Nanobody designs against an HxlR-type helix-turn-helix protein

The site on this target, an HTH hxlR-type domain-containing protein from Lactobacillaceae, posed a problem of mixed chemistry. Its largely helical surface set leucine, valine and methionine among lysines and glutamates, so a binder had to cover nonpolar patches while accommodating charges of both signs. All structures and binding outcomes here were computational estimates, and none was measured.

Target sequence: MAIKKYHLGCNYVLSIISGKWKPSIICSLGLEEKRYGQLKKYIEAIYSHDVTDKVLSEQLNQLVHDQIVHRDSFPTIPPKVVYSLTPEGAKLKKILVSMSKFGEQLAESSDDDIELDYSAQDMLREIHTTN

Starting nanobody sequence: QVQLQESGGGLVQAGGSLRLSCAASGSDIDDFIMGWYRQAPGKQRELVAVIYDDRTDYADSVKGRFTISRDNAKNTVYLQMDSLRPEDTAVYYCNARPILVFPQQYWGQGTQVTVSS

Here is the predicted structure of the unmutated complex.
């Protein structure tokens, strides 16, 4: 079996979350477990319908293989498959939350014009301006 | 899915104090913008206070009188209400919005606060 080599532990984590949908899959399942269709619908709501089944299922399966996502299969009619975070997946979600908070701080203080599609700080401003 | 349960409401004389609690389950409150809203009879629900990380903000009508806080170990958000006025009479609701920006809000069932003259 070939040894997989990474320079730092963070490089290994970055390889696990590498993929357009993987952070969104992890964060979505951290809110609640979902069937595939529910998860797809959730991701499409974020990204305006730019989600193919091929890419989404590949990335979802990679997260299952990496033991970040757990897949439960139930022999019902129709068959029921439910995805959830593993304990390690829940830890990784907390890291992603911290990364997002830091990214918002960096974007706010940057000399560049950094635009985030979603920002908790922008939501706070919007809440107050609608009053 | 996060579930929110408020407590601590009641009847209090003007000038008095109450502390509201919002116990969360199913998710960590650190993953949300947490807030308190209130709705008086015949009025629309209005923002009272929000907390995000270590940042807080308040409606002008409650600044200096109300304090929002949280205890991550207990997964609970608090609203300390001091110098209460009859116009603070309302149903108070706990609110959670995911910080990774899902267009979702989660609400508690509300707790009644009544301030008598």
């Amino acid at each position: 079996m070939a040894i997989k080599k990474y320079h730092l532990g963070c490089n290994y984590v970055l390889s696990i979350i590498s993929g357009k949908w993987k952070p969104s899959i992890i964060c979505s399942l951290g809110l609640e477990e979902k069937r595939y269709g529910q998860l797809k619908k959730y991701i499409e709501a974020i990204y305006s319908h730019d989600v193919t089944d091929k890419v989404l299922s590949e990335q979802l399966n990679q997260l299952v293989h990496d033991q970040i996502v757990h897949r439960d299969s139930f022999p019902t009619i129709p068959p029921k498959v439910v995805y959830s975070l593993t304990p390690e997946g829940a830890k990784l979600k907390k890291i992603l939350v911290s990364m997002s908070k830091f990214g918002e701080q960096l974007a706010e203080s940057s000399d560049d014009d950094i635009e985030l599609d979603y920002s908790a700080q922008d939501m706070l401003r919007e809440i107050h301006t609608t009053n | 899915q996060v579930q929110l349960q408020e407590s601590g409401g009641g009847l209090v004389q003007a000038g008095g104090s109450l502390r509201l609690s919002c116990a969360a389950s199913g998710s960590d409150i650190d993953d949300f913008i947490m807030g308190w809203y209130r709705q008086a009879p015949g009025k629309q629900r209005e923002l009272v206070a929000v907390i995000y990380d270590d940042r807080t903000d308040y409606a002008d009508s409650v600044k200096g009188r109300f304090t929002i806080s949280r205890d991550n170990a207990k997964n609970t958000v608090y609203l300390q209400m001091d110098s209460l006025r009859p116009e603070d009479t309302a149903v108070y609701y706990c609110n959670a919005r995911p910080i990774l920006v899902f267009p979702q809000q989660y609400w508690g069932q509300g707790t009644q606060v009544t301030v008598s003259s």

Residues are numbered sequentially along each chain, without an antibody numbering scheme. At the start, the binder's Asp28, Asp30, Asp31 and Asp53 formed salt bridges with a cluster of target lysines, Lys93, Lys94 and Lys101. Its CDR3 lay against the target's Cys27, Leu31 and Val97. Each design made one swap in the incumbent, the best sequence up to that point.

Design 1. F102H left predicted binding about the same. In CDR3, the binder's Phe102 had only grazed the target's Tyr42 and Ile46. Histidine settled against Tyr42, and the binder's Val101 picked up Ile46, but these contacts brought no clear advantage. The starting sequence remained the incumbent.

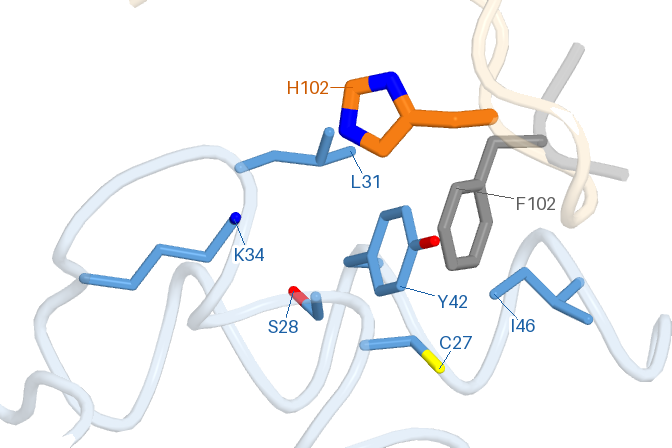
F102H near the target's Tyr42 and Ile46, with the old side chain gray, the new one orange and target residues blue. In every panel, a dashed line is a polar contact in that particular model; the text follows the consensus of the predictions, so the two can differ.

Design 2. I33Y was predicted to bind better and became the incumbent. The binder's Ile33, in CDR1, had rested on the target's Ala120 and Met123. Tyrosine kept both, extended to Glu104, Tyr118 and Ser119, and hydrogen-bonded to Glu104 and the Ala120 backbone. A ring tipped with a hydroxyl seemed well suited to this boundary between nonpolar and polar surface. The binder's framework Tyr37 also gained a hydrogen bond to the target's Glu126.

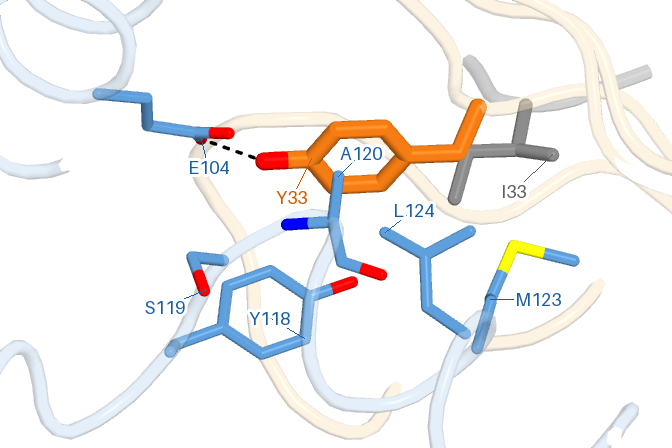
I33Y with the target's Glu104, Tyr118, Ser119, Ala120 and Met123.

Design 3. F102L made no clear difference to predicted affinity and was not kept. Leucine leaned on the target's Tyr118, whereas phenylalanine had brushed Tyr42, Ile46 and Tyr118. Together with the histidine result, this suggested that the position did not depend on a particular ring.

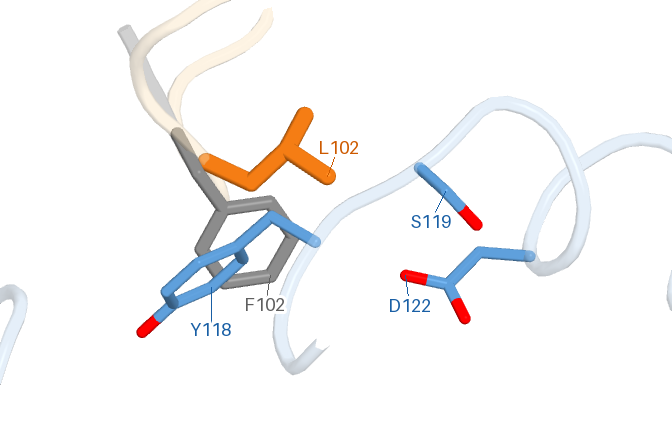
F102L beside the target's Tyr118, Ser119 and Asp122.

Design 4. R55K was level with the incumbent by the score and was set aside. Lysine preserved the salt bridge that the binder's Arg55, in CDR2, had made with the target's Glu108. Either positive side chain could evidently reach the carboxylate.

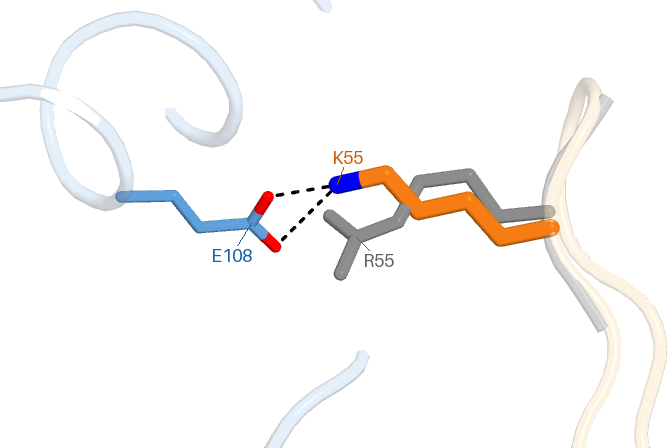
R55K opposite the target's Glu108.

Design 5. Y33F brought a predicted loss, so tyrosine stayed. Phenylalanine still covered the target's Ala120 and Met123, but the hydrogen bonds to Glu104 and the Ala120 backbone disappeared, along with the packing on Glu104, Tyr118 and Ser119. Since the swap removed only the hydroxyl, that group probably accounted for much of tyrosine's advantage.

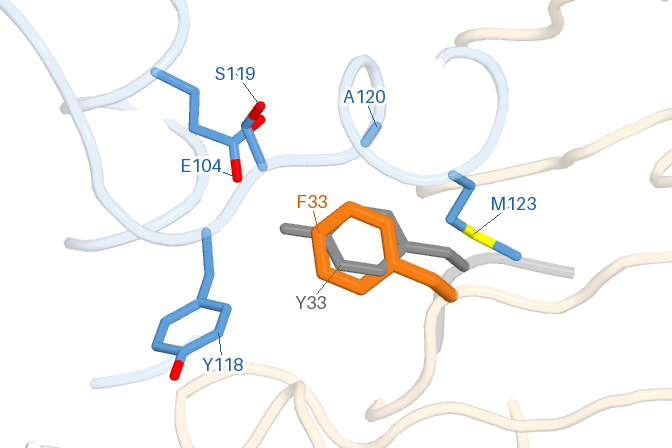
Y33F with the target's Glu104, Tyr118, Ala120 and Met123.

Design 6. With D57E, predicted affinity held steady and the incumbent stood. The binder's Asp57, in CDR2, had lain against the target's Leu124 and His128 and hydrogen-bonded to the histidine. The longer glutamate kept that bond and the Leu124 contact, giving up only the packing on His128.

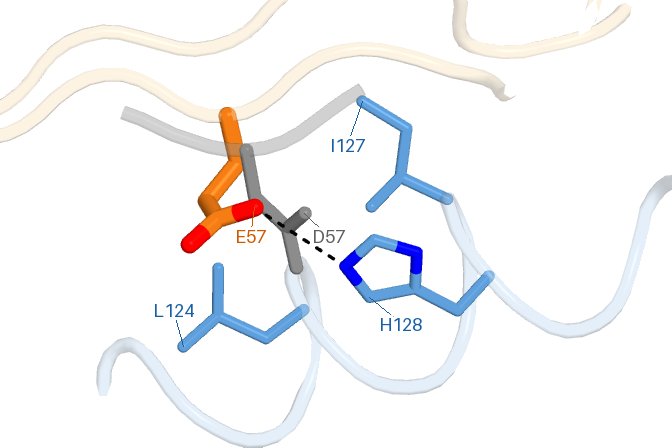
D57E near the target's Leu124, Ile127 and His128.

Design 7. R55N was predicted to bind about as well as the incumbent and was not adopted. Short, neutral asparagine lost the salt bridge to the target's Glu108 and found no lasting contact in its place. The bridge therefore appeared to contribute little, as is common for ion pairs that compete with water.

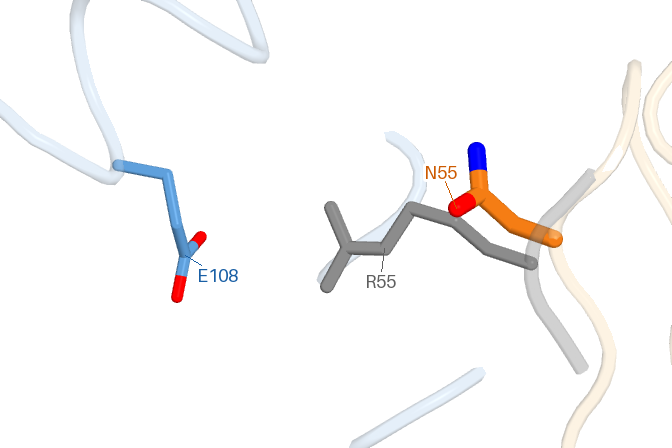
R55N and the target's Glu108.

Design 8. R55F also gave neither a predicted gain nor a loss, and arginine was retained. Phenylalanine traded the bridge with the target's Glu108 for nonpolar contact with Leu124. Binder position 55 had now accepted charged, neutral polar and aromatic side chains with no evident preference.

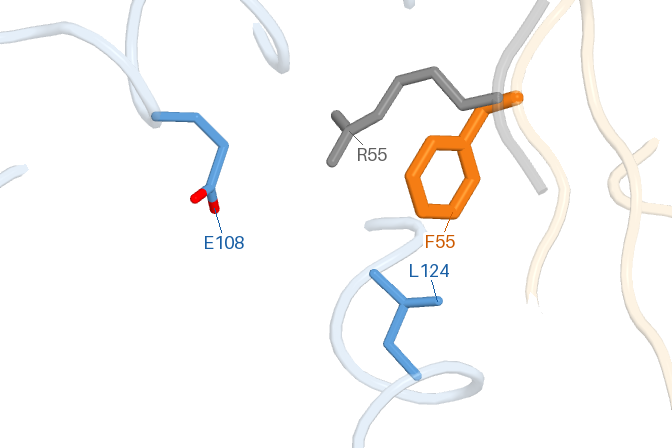
R55F with the target's Glu108 and Leu124.

Design 9. V50E caused a large predicted loss and was rejected. The binder's Val50, in CDR2, had sat against the target's Met123. With glutamate, the complex could not be modelled reliably, so there were no new contacts to compare. A likely cause was the cost of stripping water from a carboxylate to place it against a hydrophobic patch.

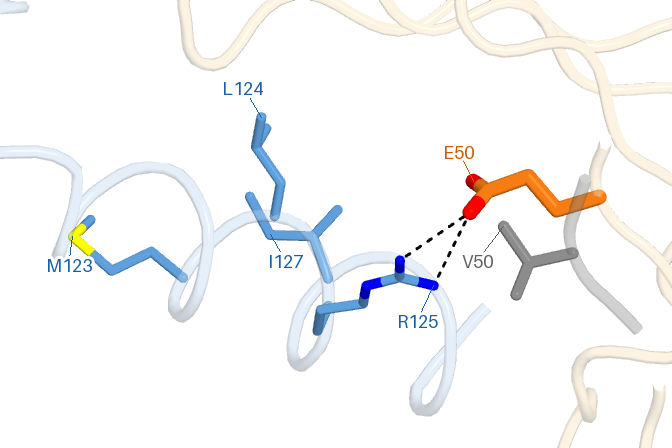
V50E near the target's Met123, Leu124 and Ile127.

Design 10. D57F left the predicted affinity essentially unchanged and was not carried forward. Phenylalanine kept contact with the target's Leu124 but lost His128, including the hydrogen bond. The binder's Val50 gained Leu124, while its Tyr33 slipped off Met123. The bond to His128 seemed dispensable, or at least replaceable by nonpolar packing.

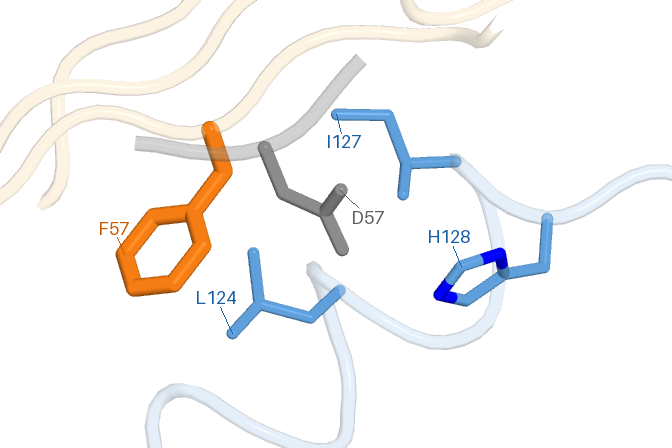
D57F beside the target's Leu124, Ile127 and His128.

Design 11. G35D was inferior by the score, and glycine stayed. At this CDR1 position, both residues made only marginal contact with the target's Met123. The changes lay elsewhere: the binder's Tyr33, Tyr37 and Leu47 lost their packing on Ser119, Glu126 and Met123 respectively, although its Asp57 gained Ile127. Adding bulk and charge where there had been no side chain may have unsettled the neighbors.

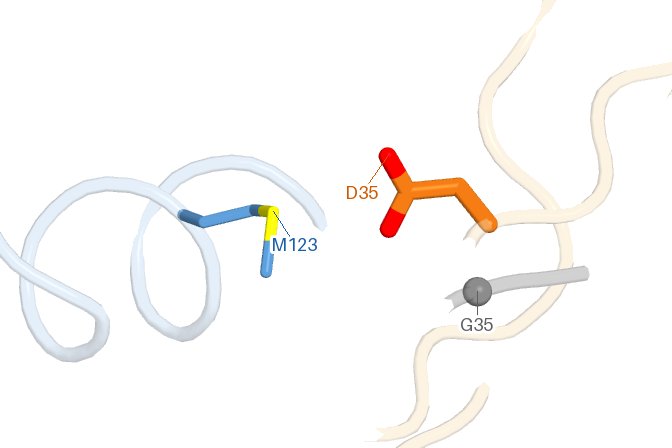
G35D near the target's Met123.

Design 12. Predicted affinity fell with P98T, which was discarded. Threonine kept this CDR3 position's contact with the target's Leu31 and added a backbone hydrogen bond to Tyr118. The binder's Val101 gained Ile46, while its Asp31 lost Val97. These contacts did not explain the decline, though proline's rigid ring may have helped hold the loop in shape.

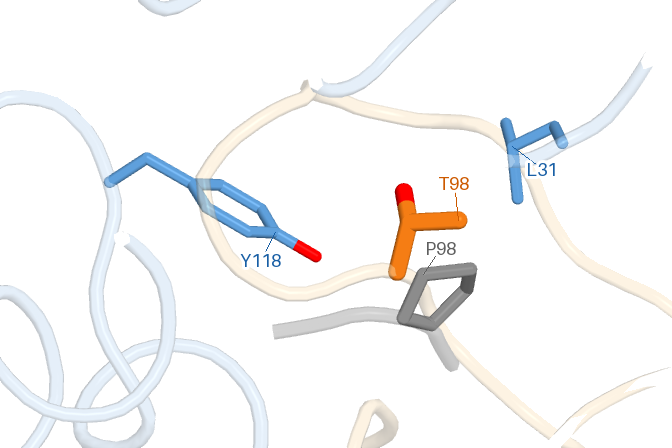
P98T with the target's Leu31 and Tyr118.

Design 13. Y52L produced a predicted gain and became the new incumbent, joining I33Y. In the previous incumbent, the binder's Tyr52, in CDR2, had packed only on the target's Ala120. Leucine reached Leu124 as well, suggesting that a smaller, branched side chain fitted this nonpolar helix face better. The binder's Val50 gained Ile127 and its Gln1 hydrogen-bonded to Glu32, although its Tyr33 lost packing on Ser119 and Met123.

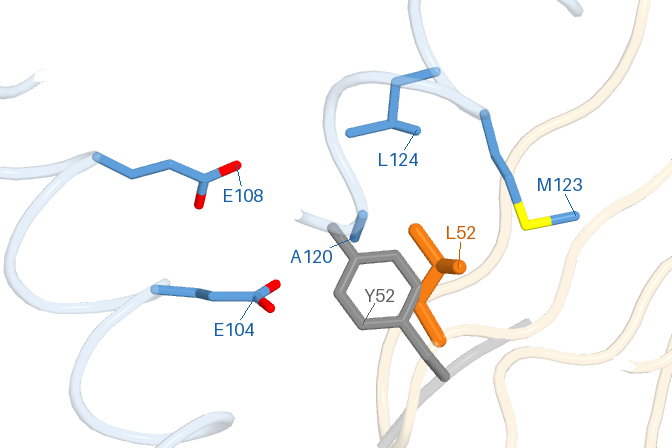
Y52L with the target's Glu104, Ala120, Met123 and Leu124.

Design 14. R97Q was predicted to bind worse and was dropped. The binder's Arg97, in CDR3, had both lain along the target's Met123 and formed a salt bridge with Glu126. Glutamine preserved the packing but lost the bridge, and small packing gains elsewhere did not compensate. Unlike the ion pair at binder position 55, this one seemed to matter, perhaps because the adjoining nonpolar surface sheltered it from water.

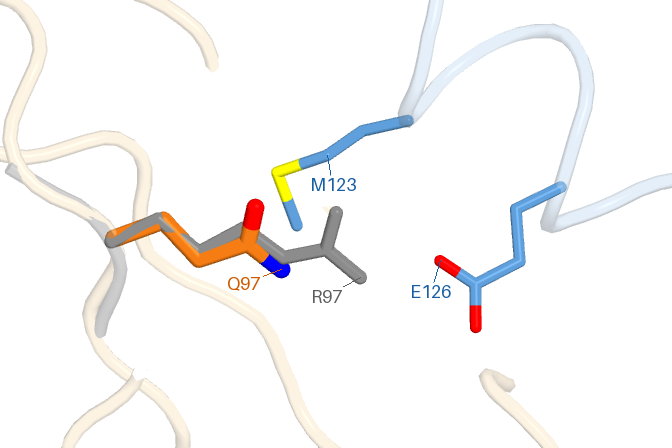
R97Q beside the target's Met123 and Glu126.

Design 15. Y33R lowered predicted affinity sharply, leaving the incumbent in place. Arginine abandoned the target's Glu104 and Ala120 for a salt bridge with Glu126, plus packing and a backbone hydrogen bond at Met123. The binder's Leu47 and Val50 lost Met123 and its Tyr37 lost packing on Glu126, despite new contacts with Leu124 and Ile127 nearby. Arginine apparently forfeited the Glu104 anchor and intruded on surface that other residues already served.

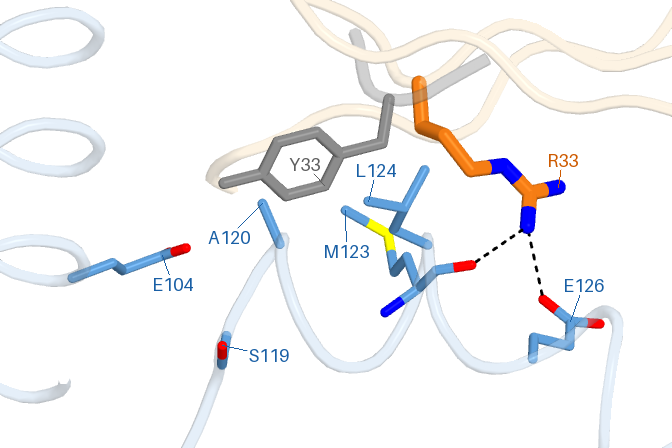
Y33R among the target's Glu104, Ala120, Met123 and Glu126.

Design 16. L100A was superior by the score and took over as the incumbent. The binder's Leu100, in CDR3, had touched the target's Cys27, Leu96 and Val97, whereas alanine kept only Cys27. Elsewhere, the binder's Phe32 gained packing on Leu31 and its Gln1 on Glu32. The smaller side chain may have let the loops seat more comfortably, but the contacts alone did not establish why.

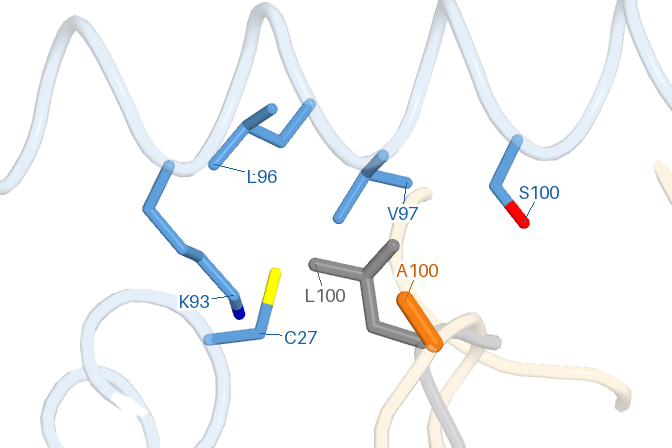
L100A near the target's Cys27, Leu96 and Val97.

The best design overall carried I33Y, Y52L and L100A. It was predicted to bind far better than the start, and its interface was modelled with confidence.

Final nanobody sequence: QVQLQESGGGLVQAGGSLRLSCAASGSDIDDFYMGWYRQAPGKQRELVAVILDDRTDYADSVKGRFTISRDNAKNTVYLQMDSLRPEDTAVYYCNARPIAVFPQQYWGQGTQVTVSS

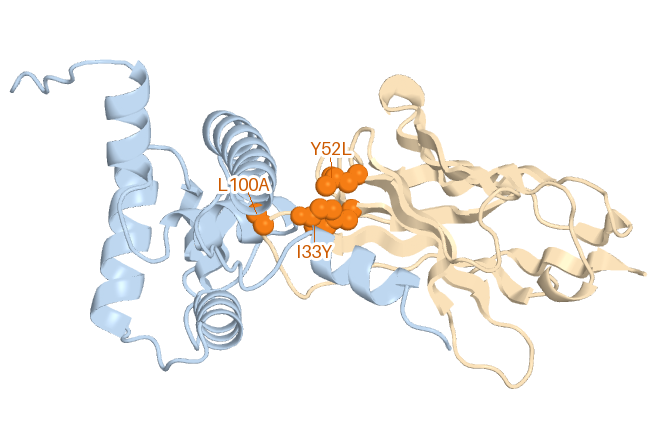
The final complex, with the target pale blue, the binder pale orange and side chains that differ from the start as orange spheres.

The predictions favored a binder that covered the target's Ala120, Met123, Leu124 and Ile127 with nonpolar side chains and placed polar partners at Glu104 and Glu126. On the binder, this meant tyrosine at 33, with its hydroxyl available to Glu104, valine at 50, leucine at 52, and arginine at 97 to pair with Glu126. Near the target's Cys27 and Leu31, the predictions preferred proline at binder position 98 and a small alanine at 100.

The binder's aspartates stayed paired with the target's Lys93, Lys94 and Lys101 in the final model, but they were never swapped, so their contribution was untested. Binder positions 55, 57 and 102 tolerated every replacement tried. The predictions argued most strongly against glutamate at 50 and arginine at 33. They also disfavored aspartate in place of Gly35, threonine in place of Pro98, and removing either the Tyr33 hydroxyl or the Arg97 charge.